# Tuning a nanobody against a DUF2442 domain-containing protein

The target is a DUF2442 domain-containing protein from Candidatus Aeolococcus gillhamiae.

Target sequence: MWGYRMVDMEHVQVTAVHVLGHLRVRLMFSDGLIRDLDLGPLLDAAPAFARHRRDPTFFSRVRCQDGTIAWPDNTSLDSFVLHGGADPAAAPPPRLIGEHRPPVEVTG

Starting nanobody, numbered sequentially along the chain: DVQLQASGGGSVQAGGSLRLSCVASQNLSSFYRVGWYRQVPGSQRERVALIRGGNKYYAGSVEGRFTISRDNAKNSIYLQMNNLKPEDSAVYYCRASLFIVYWGQGTQVTVSS

In silico complex, binder last:
Amino acid sequence: MWGYRMVDMEHVQVTAVHVLGHLRVRLMFSDGLIRDLDLGPLLDAAPAFARHRRDPTFFSRVRCQDGTIAWPDNTSLDSFVLHGGADPAAAPPPRLIGEHRPPVEVTG
Amino acid sequence: DVQLQASGGGSVQAGGSLRLSCVASQNLSSFYRVGWYRQVPGSQRERVALIRGGNKYYAGSVEGRFTISRDNAKNSIYLQMNNLKPEDSAVYYCRASLFIVYWGQGTQVTVSS
């Protein structure tokens, strides 16, 4: 008799997004990582994202959706690419501006 | 671009089984990540099952009851759902990605007690 497979907690999800400037975001991930990214290189390679590149107001409407980021037109980017995991690269990666973890809160 | 067509939903009593299928219009093998998500009205979609490379991952609420598989030769992703519970009732969506995310249109699963 084999046991049930344990829940895999290695799923990476975006838990917060903040727009830092045009094509620039701060992302918080479910594993505690924070990444500041310039999405310009990634979005420049994709015709479906032309509006996002030319219209800062539309770009700023990005939100967390379905464990990653998405825009009102249902365009979306894969959270593993945004996290910088060891995935096959078929497109230019986003440019990393900064990366850090928030301090650990001590609880009594 | 890529289109995903989900099917296999339906109504079933608690304890029953369903098998969902998702057919991609193009080479499924080019997608490093494929998965199934589900959504109830008023909530965001939640990940149910994922194949990432060669590894399978499941939400805790479905572990041991659901099995994801992919058949690249048939451009298909499957979700076998066993021992269904009323809380599994949702619209189920398949998803495939390398860096751009593609979604299927969803298929309704309804589990009655």

Every structure and binding outcome here is a prediction model's presumably sensible guess, and none has been measured.

## 1. Val101 to Tyr

Val101, in the binder's CDR3 loop, rests against the target's Ser76, Leu77 and Asp78. What happens if it becomes Tyr?

Predicted affinity falls, and the starting design remains the parent sequence. The model cannot place the mutant reliably, perhaps because the ring is too bulky.

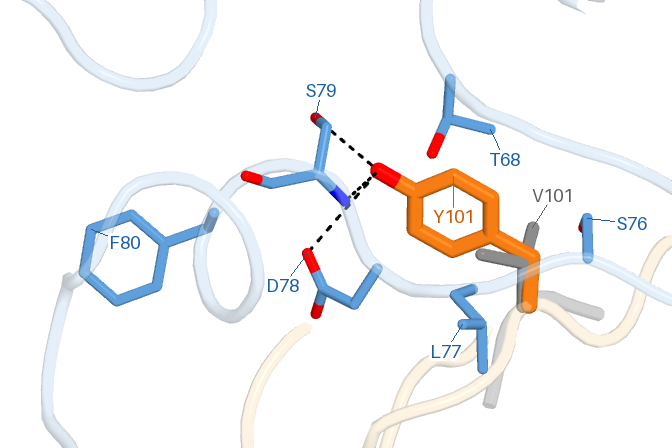
Val101 to Tyr, with the old side chain gray, the new one orange and target residues, including Ser76, Leu77 and Asp78, blue. Only one of the repeated predictions is pictured each time, with dashes for its possible hydrogen bonds; the description keeps to bonds found in a majority of the models.

## 2. Leu98 to Tyr

Leu98 in CDR3 touches the target's Ala90. How does Tyr fare here?

Predicted affinity holds about level, so Leu stays. Tyr meets the target's Asp87, Ala89 and Ala91 and hydrogen-bonds to the Ala89 backbone. However, the binder shifts and loses contacts with target Asp8 and His11, which may cancel the gain.

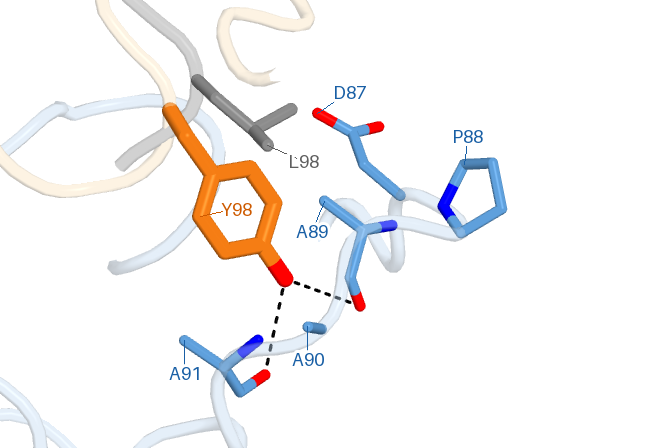
Leu98 to Tyr beside target residues Asp87 through Ala91.

## 3. Leu98 to Thr

What if the same Leu98, next to target Ala90, becomes the smaller Thr?

Predicted affinity rises, and Thr98 enters the parent sequence. It lies against target Ala89, while the binder moves so that its Phe99 gains contact with target Ala45 and a backbone hydrogen bond to target Asp87. The shorter side chain may let its neighbor settle better.

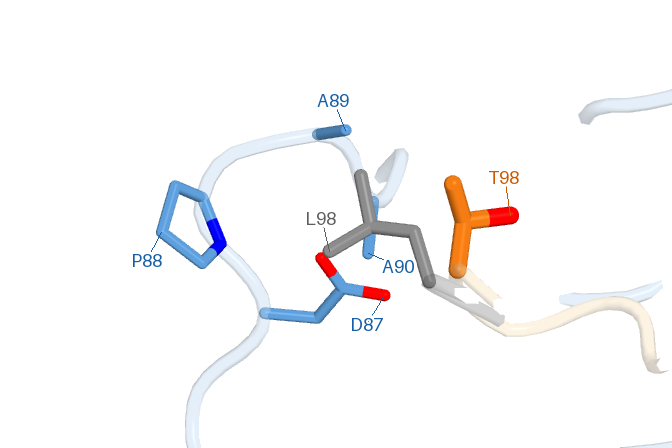
Leu98 to Thr beside target residues Asp87 through Ala90.

## 4. Arg33 to Lys, Thr98 to Arg

Arg33 in CDR1 forms a salt bridge with target Asp78 and leans on target Phe80, while Thr98 touches target Ala89. What do Lys33 and Arg98 do together?

Predicted affinity falls sharply, and neither is kept. No dependable bound structure emerges. Lys may poorly replace arginine's broad, flat charged group, or Arg98 may crowd the loop.

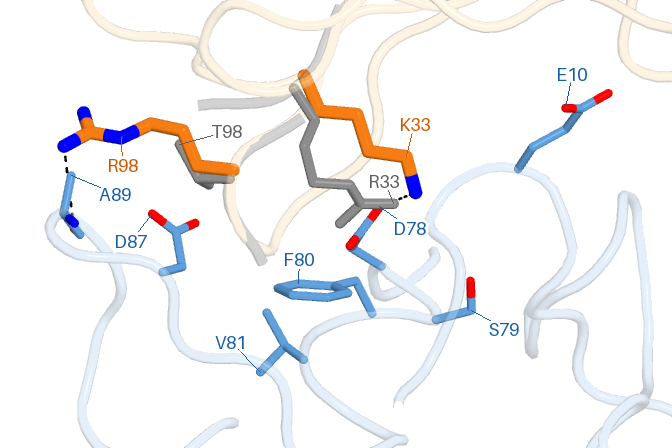
Arg33 to Lys and Thr98 to Arg, with target Asp78, Phe80 and Ala89.

## 5. Tyr32 to Phe, Phe99 to Tyr

Tyr32 in CDR1 touches target Pro88. Phe99 in CDR3 sits in a hydrophobic patch that includes the target's Leu42, Ala46, Leu77 and Val81. What if the two binder positions trade side chains?

Predicted affinity rises, and both mutations join the parent sequence. Tyr99 hydrogen-bonds to the target's Leu42 backbone, Phe32 grazes target Ala86 and Asp87, and binder Gln44 reaches target Gln65. The new hydrogen bond may help, but either mutation could be responsible.

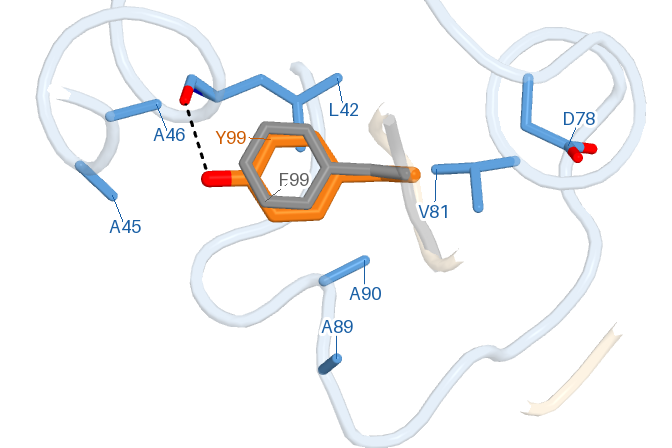
Phe99 to Tyr among target Leu42, Ala46 and Val81.

## 6. Leu50 to Lys, Tyr99 to Ile

Leu50 in CDR2 only brushes target Glu10, and Tyr99 contacts target Leu42 and Val81. How do Lys50 and Ile99 compare?

They bring a large fall in predicted affinity and are dropped. Lys50 forms a salt bridge with Glu10, and Ile99 still touches Leu42 and Val81, but its backbone bond to target Asp87 is gone. Losing the ring may outweigh the new charge pair.

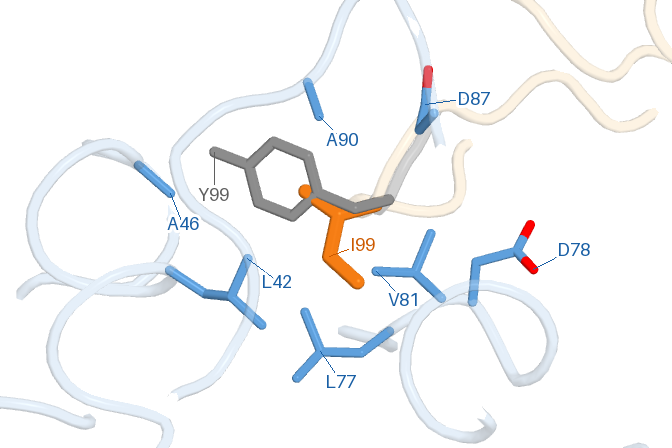
Tyr99 to Ile, with target Leu42, Val81 and Asp87.

## 7. Phe32 to Ile, Tyr99 to Met

Phe32 skims target Ala86 and Asp87, while Tyr99 occupies the hydrophobic patch. What follows when they become Ile and Met?

Predicted affinity falls steeply, leaving the parent sequence unchanged. Ile32 rests on Asp87. Met99 reaches target Leu42, Val81 and Ala91 but lacks the backbone bond to Asp87, suggesting that hydrophobicity alone is not enough here.

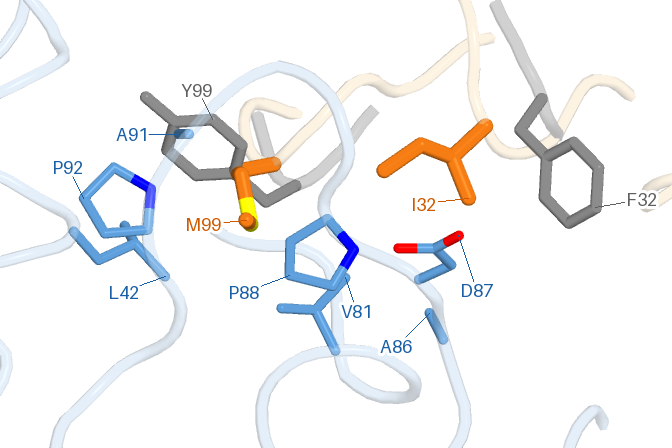
Tyr99 to Met and Phe32 to Ile, with target Leu42, Val81 and Asp87.

## 8. Gly54 to Ser, Lys56 to Thr, Tyr99 to Phe

Gly54 and Lys56 in CDR2 have no lasting target contact, whereas Tyr99 hydrogen-bonds to target Leu42. What comes of Ser54, Thr56 and a return to Phe99?

Predicted affinity rises, and all three pass into the parent sequence. Phe99 gives up that bond but nestles among the target's Leu42, Ala46, Leu77, Val81 and Ala91, and binder Tyr57 gains contact with target His11. Ser54 and Thr56 remain unengaged, though they could act indirectly, so the credit cannot be assigned.

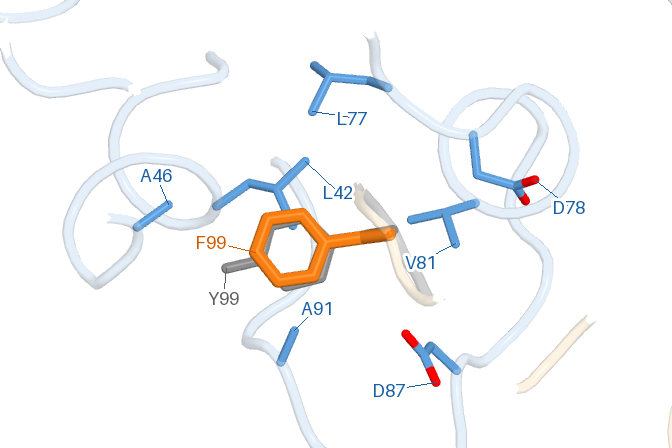
Tyr99 to Phe among target Leu42, Ala46, Leu77, Val81 and Ala91.

## 9. Thr98 to Gln, Phe99 to Leu

Thr98 now lightly touches target Asp78 and Asp87, and Phe99 spans the hydrophobic patch. How does the loop do with Gln98 and Leu99?

The fall in predicted affinity is large, and both are discarded. Gln98 makes only glancing contacts. Leu99 retains target Leu42 and Leu77 but loses the rest of the patch and the bond to Asp87, again suggesting that the ring matters.

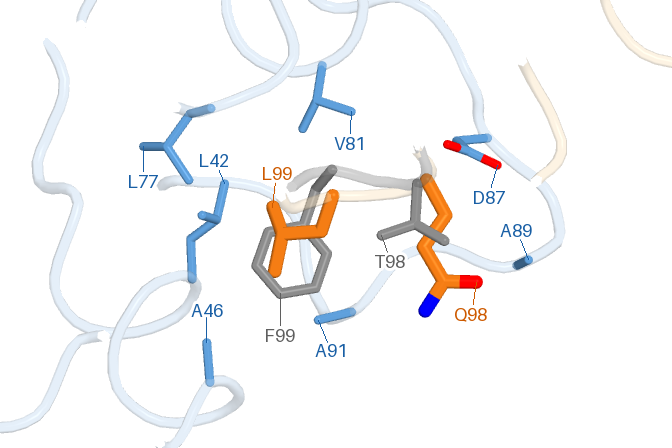
Phe99 to Leu and Thr98 to Gln, with target Leu42, Leu77 and Asp87.

## 10. Ser30 to Asn

Ser30 in CDR1 has no regular partner on the target. Does Asn make a difference?

Predicted affinity hardly moves, and Ser stays. Asn finds no partner either, probably because this position lies outside the interface.

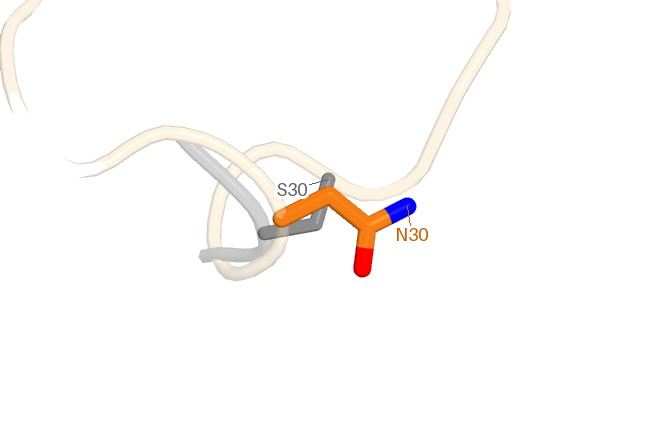
Ser30 to Asn, with no target residue near enough to draw.

## 11. Tyr57 to Phe, Phe99 to Tyr

Tyr57 in CDR2 lies against target Glu10 and His11, and Phe99 covers the hydrophobic patch. What if the first loses a hydroxyl and the second gains one?

Predicted affinity is essentially unchanged, so the parent sequence stands. Phe57 touches target Asp8 and Glu10. Tyr99 keeps most of the patch and the backbone bonds to target Asp78 and Asp87. Either ring seems acceptable at 99, although the two mutations could offset each other.

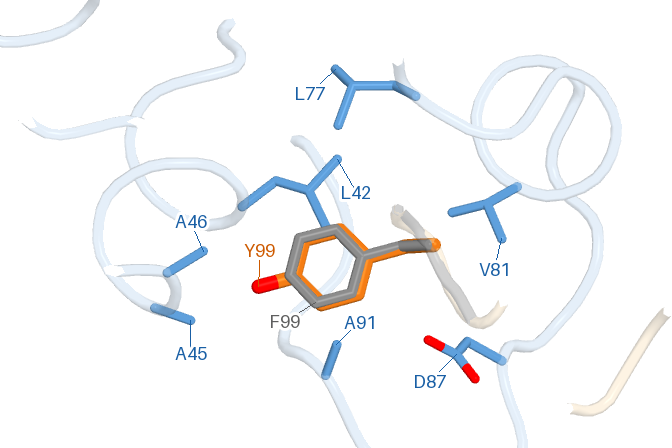
Phe99 to Tyr, with target Leu42, Ala46, Leu77 and Val81.

## 12. Arg52 to Asn, Val101 to Asn

Arg52 in CDR2 pairs with target Glu10 and contacts target Phe80. Val101 lies along target Ser76 through Asp78. What does Asn do at both positions?

Predicted affinity falls a long way, and neither mutation is retained. Asn101 adds hydrogen bonds to Ser76 and the Leu77 backbone but packs less widely. Asn52 loses the salt bridge and Phe80, and binder Arg33, Arg47 and Tyr57 also lose links to Glu10. The new bonds probably cannot repay these losses.

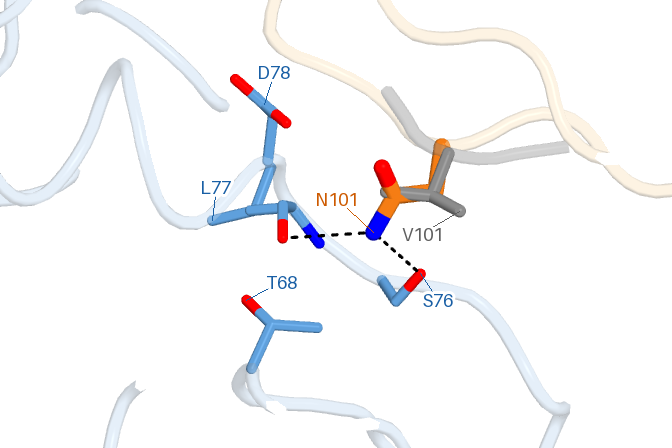
Val101 to Asn, with target Thr68, Ser76, Leu77 and Asp78.

## 13. Arg33 to His

Arg33 now bridges the target's Glu10 and Asp78 while resting on its Phe80. How does His perform in its place?

Predicted affinity falls sharply, so Arg remains. His hydrogen-bonds to Asp78 and touches Phe80, but both salt bridges vanish, and binder Phe32 loses Phe80. Shorter and mostly neutral, His is probably unable to serve two acidic residues.

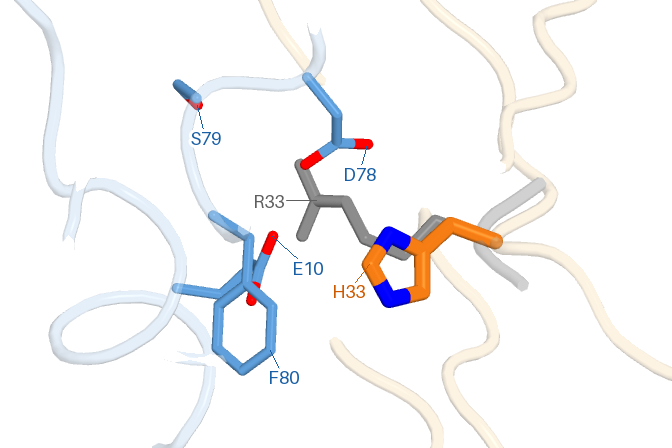
Arg33 to His, with target Glu10, Asp78 and Phe80.

## 14. Asn55 to Arg

Asn55 in CDR2 makes no consistent target contact. What does a positively charged Arg do here?

Predicted affinity stays about the same, and Asn is retained. Arg also lacks a steady partner, suggesting that extra charge does little without one.

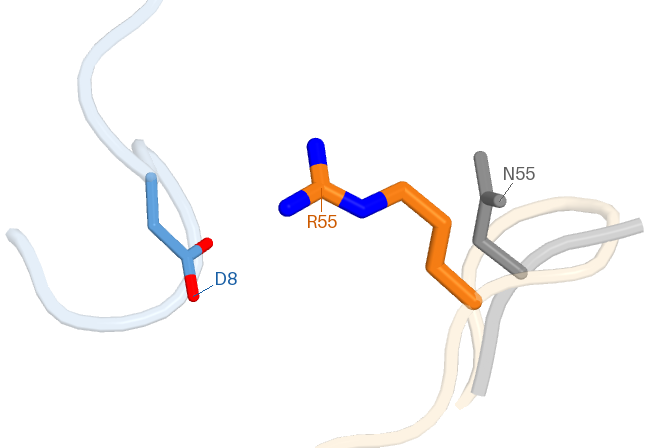
Asn55 to Arg, with target Asp8.

## 15. Ser97 to His

Ser97 in CDR3 sits against target Asp78 and hydrogen-bonds to it. What happens with His, another hydrogen-bond donor?

A steep fall in predicted affinity keeps Ser in place. The model settles on no trustworthy arrangement, plausibly because the ring cannot fit where the small hydroxyl does.

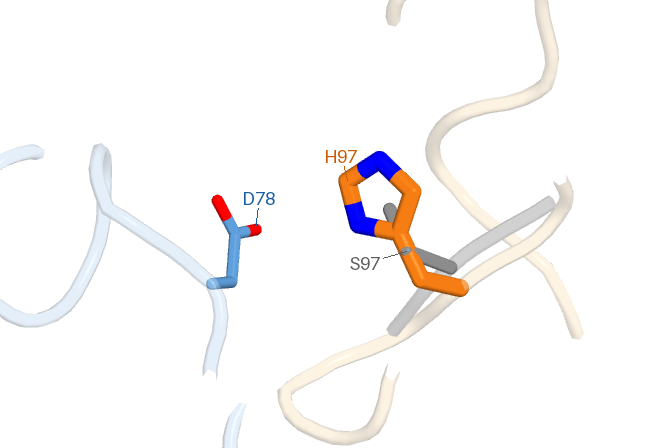
Ser97 to His beside target Asp78.

## 16. Val101 to Lys

Val101 shares a backbone hydrogen bond with target Ser76 and touches target Leu77 and Asp78. How does Lys fare so near an acidic residue?

Predicted affinity falls heavily, and Lys is set aside. With no reliable complex to inspect, one guess is that its long charged chain cannot be accommodated.

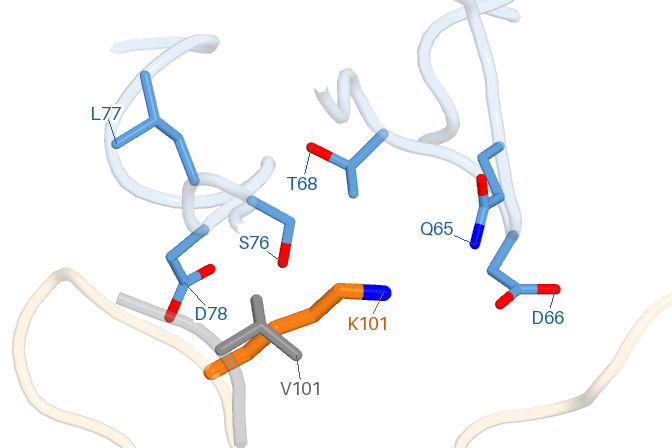
Val101 to Lys, with target Asp66, Ser76, Leu77 and Asp78.

## 17. Val101 to Ile

What if Val101, still against target Ser76, Leu77 and Asp78, grows by one carbon to Ile?

Even this produces a large fall in predicted affinity, so Val stays. Ile keeps the same contacts, and only binder Trp103's contact with target Asp66 disappears. Space may be tight, but the contacts do not explain so large an effect.

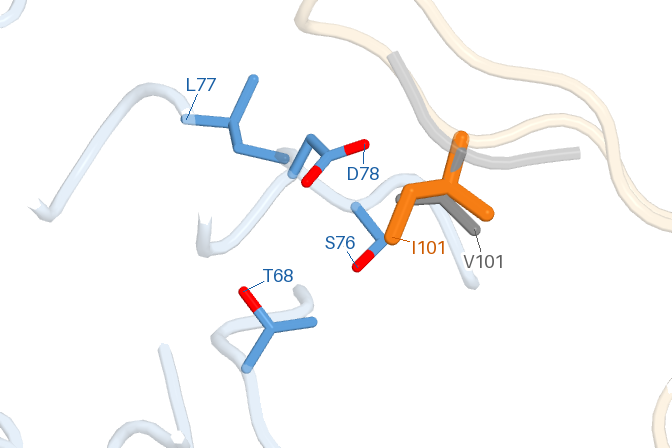
Val101 to Ile, with target Thr68, Ser76, Leu77 and Asp78.

## 18. Phe32 to Val, Thr98 to Lys

Phe32 contacts the target's Phe80, Asp87 and Pro88, and Thr98 brushes its Asp78 and Asp87. What results from Val32 with Lys98?

Predicted affinity falls greatly, and neither is adopted. Val32 keeps only Asp87, and Lys98 forms no salt bridge. The binder shifts: its Ile100 gains target Ala46, but its Arg52 and Tyr57 lose links to target Glu10, and its Phe99 loses the bond to Asp87. Either mutation could drive this rearrangement.

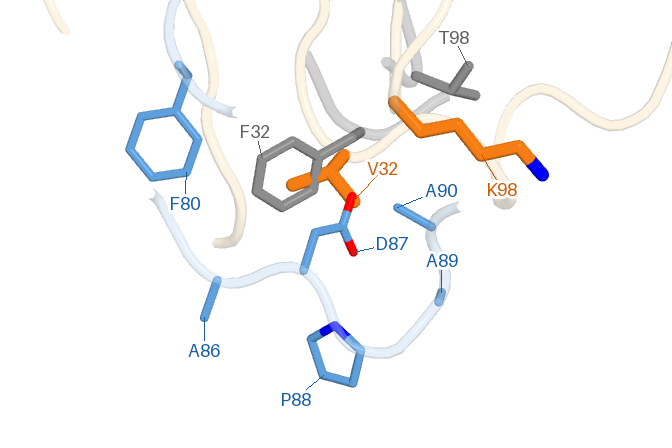
Phe32 to Val and Thr98 to Lys, with target Phe80, Asp87 and Pro88.

## What the predictions favor

The best design is the parent sequence from step 8: DVQLQASGGGSVQAGGSLRLSCVASQNLSSFFRVGWYRQVPGSQRERVALIRGSNTYYAGSVEGRFTISRDNAKNSIYLQMNNLKPEDSAVYYCRASTFIVYWGQGTQVTVSS

It carries Tyr32 to Phe, Gly54 to Ser, Lys56 to Thr and Leu98 to Thr. Its predicted affinity is far above the start's, and its interface is modelled with moderate confidence.

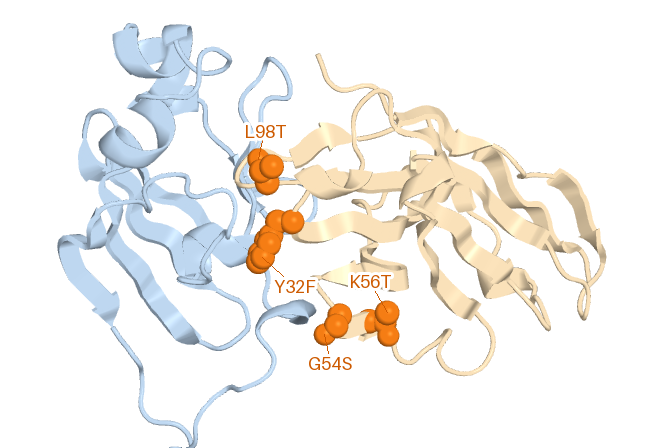
The final complex, with the target pale blue, the binder pale orange and side chains that differ from the start as orange spheres.

The predictions favor a binder that surrounds the target's Asp78 and Glu10 with well-placed partners. Binder Arg33 bridges both, Arg95 and the small Ser97 hold Asp78, and Arg52 pairs with Glu10. In the framework, Arg47 engages target Glu10 and His11, while Gln44, Arg45 and Trp103 meet target Asp66.

For the target's patch around Leu42, Leu77 and Val81, they favor Phe or Tyr at binder position 99, with backbone bonds to target Asp78 and Asp87. Nearby, the binder does best with a compact Thr98 and with Val101, while its Ile100 covers target Phe49 and its aromatic residue 32 lies against target Phe80 and Pro88.

The predictions disfavor His at 33 or 97 and anything larger than Val at 101. Removing Arg52, losing the ring at 32 or 99, and placing long polar side chains at 98 also look costly, although those mutations appear only in combination with others.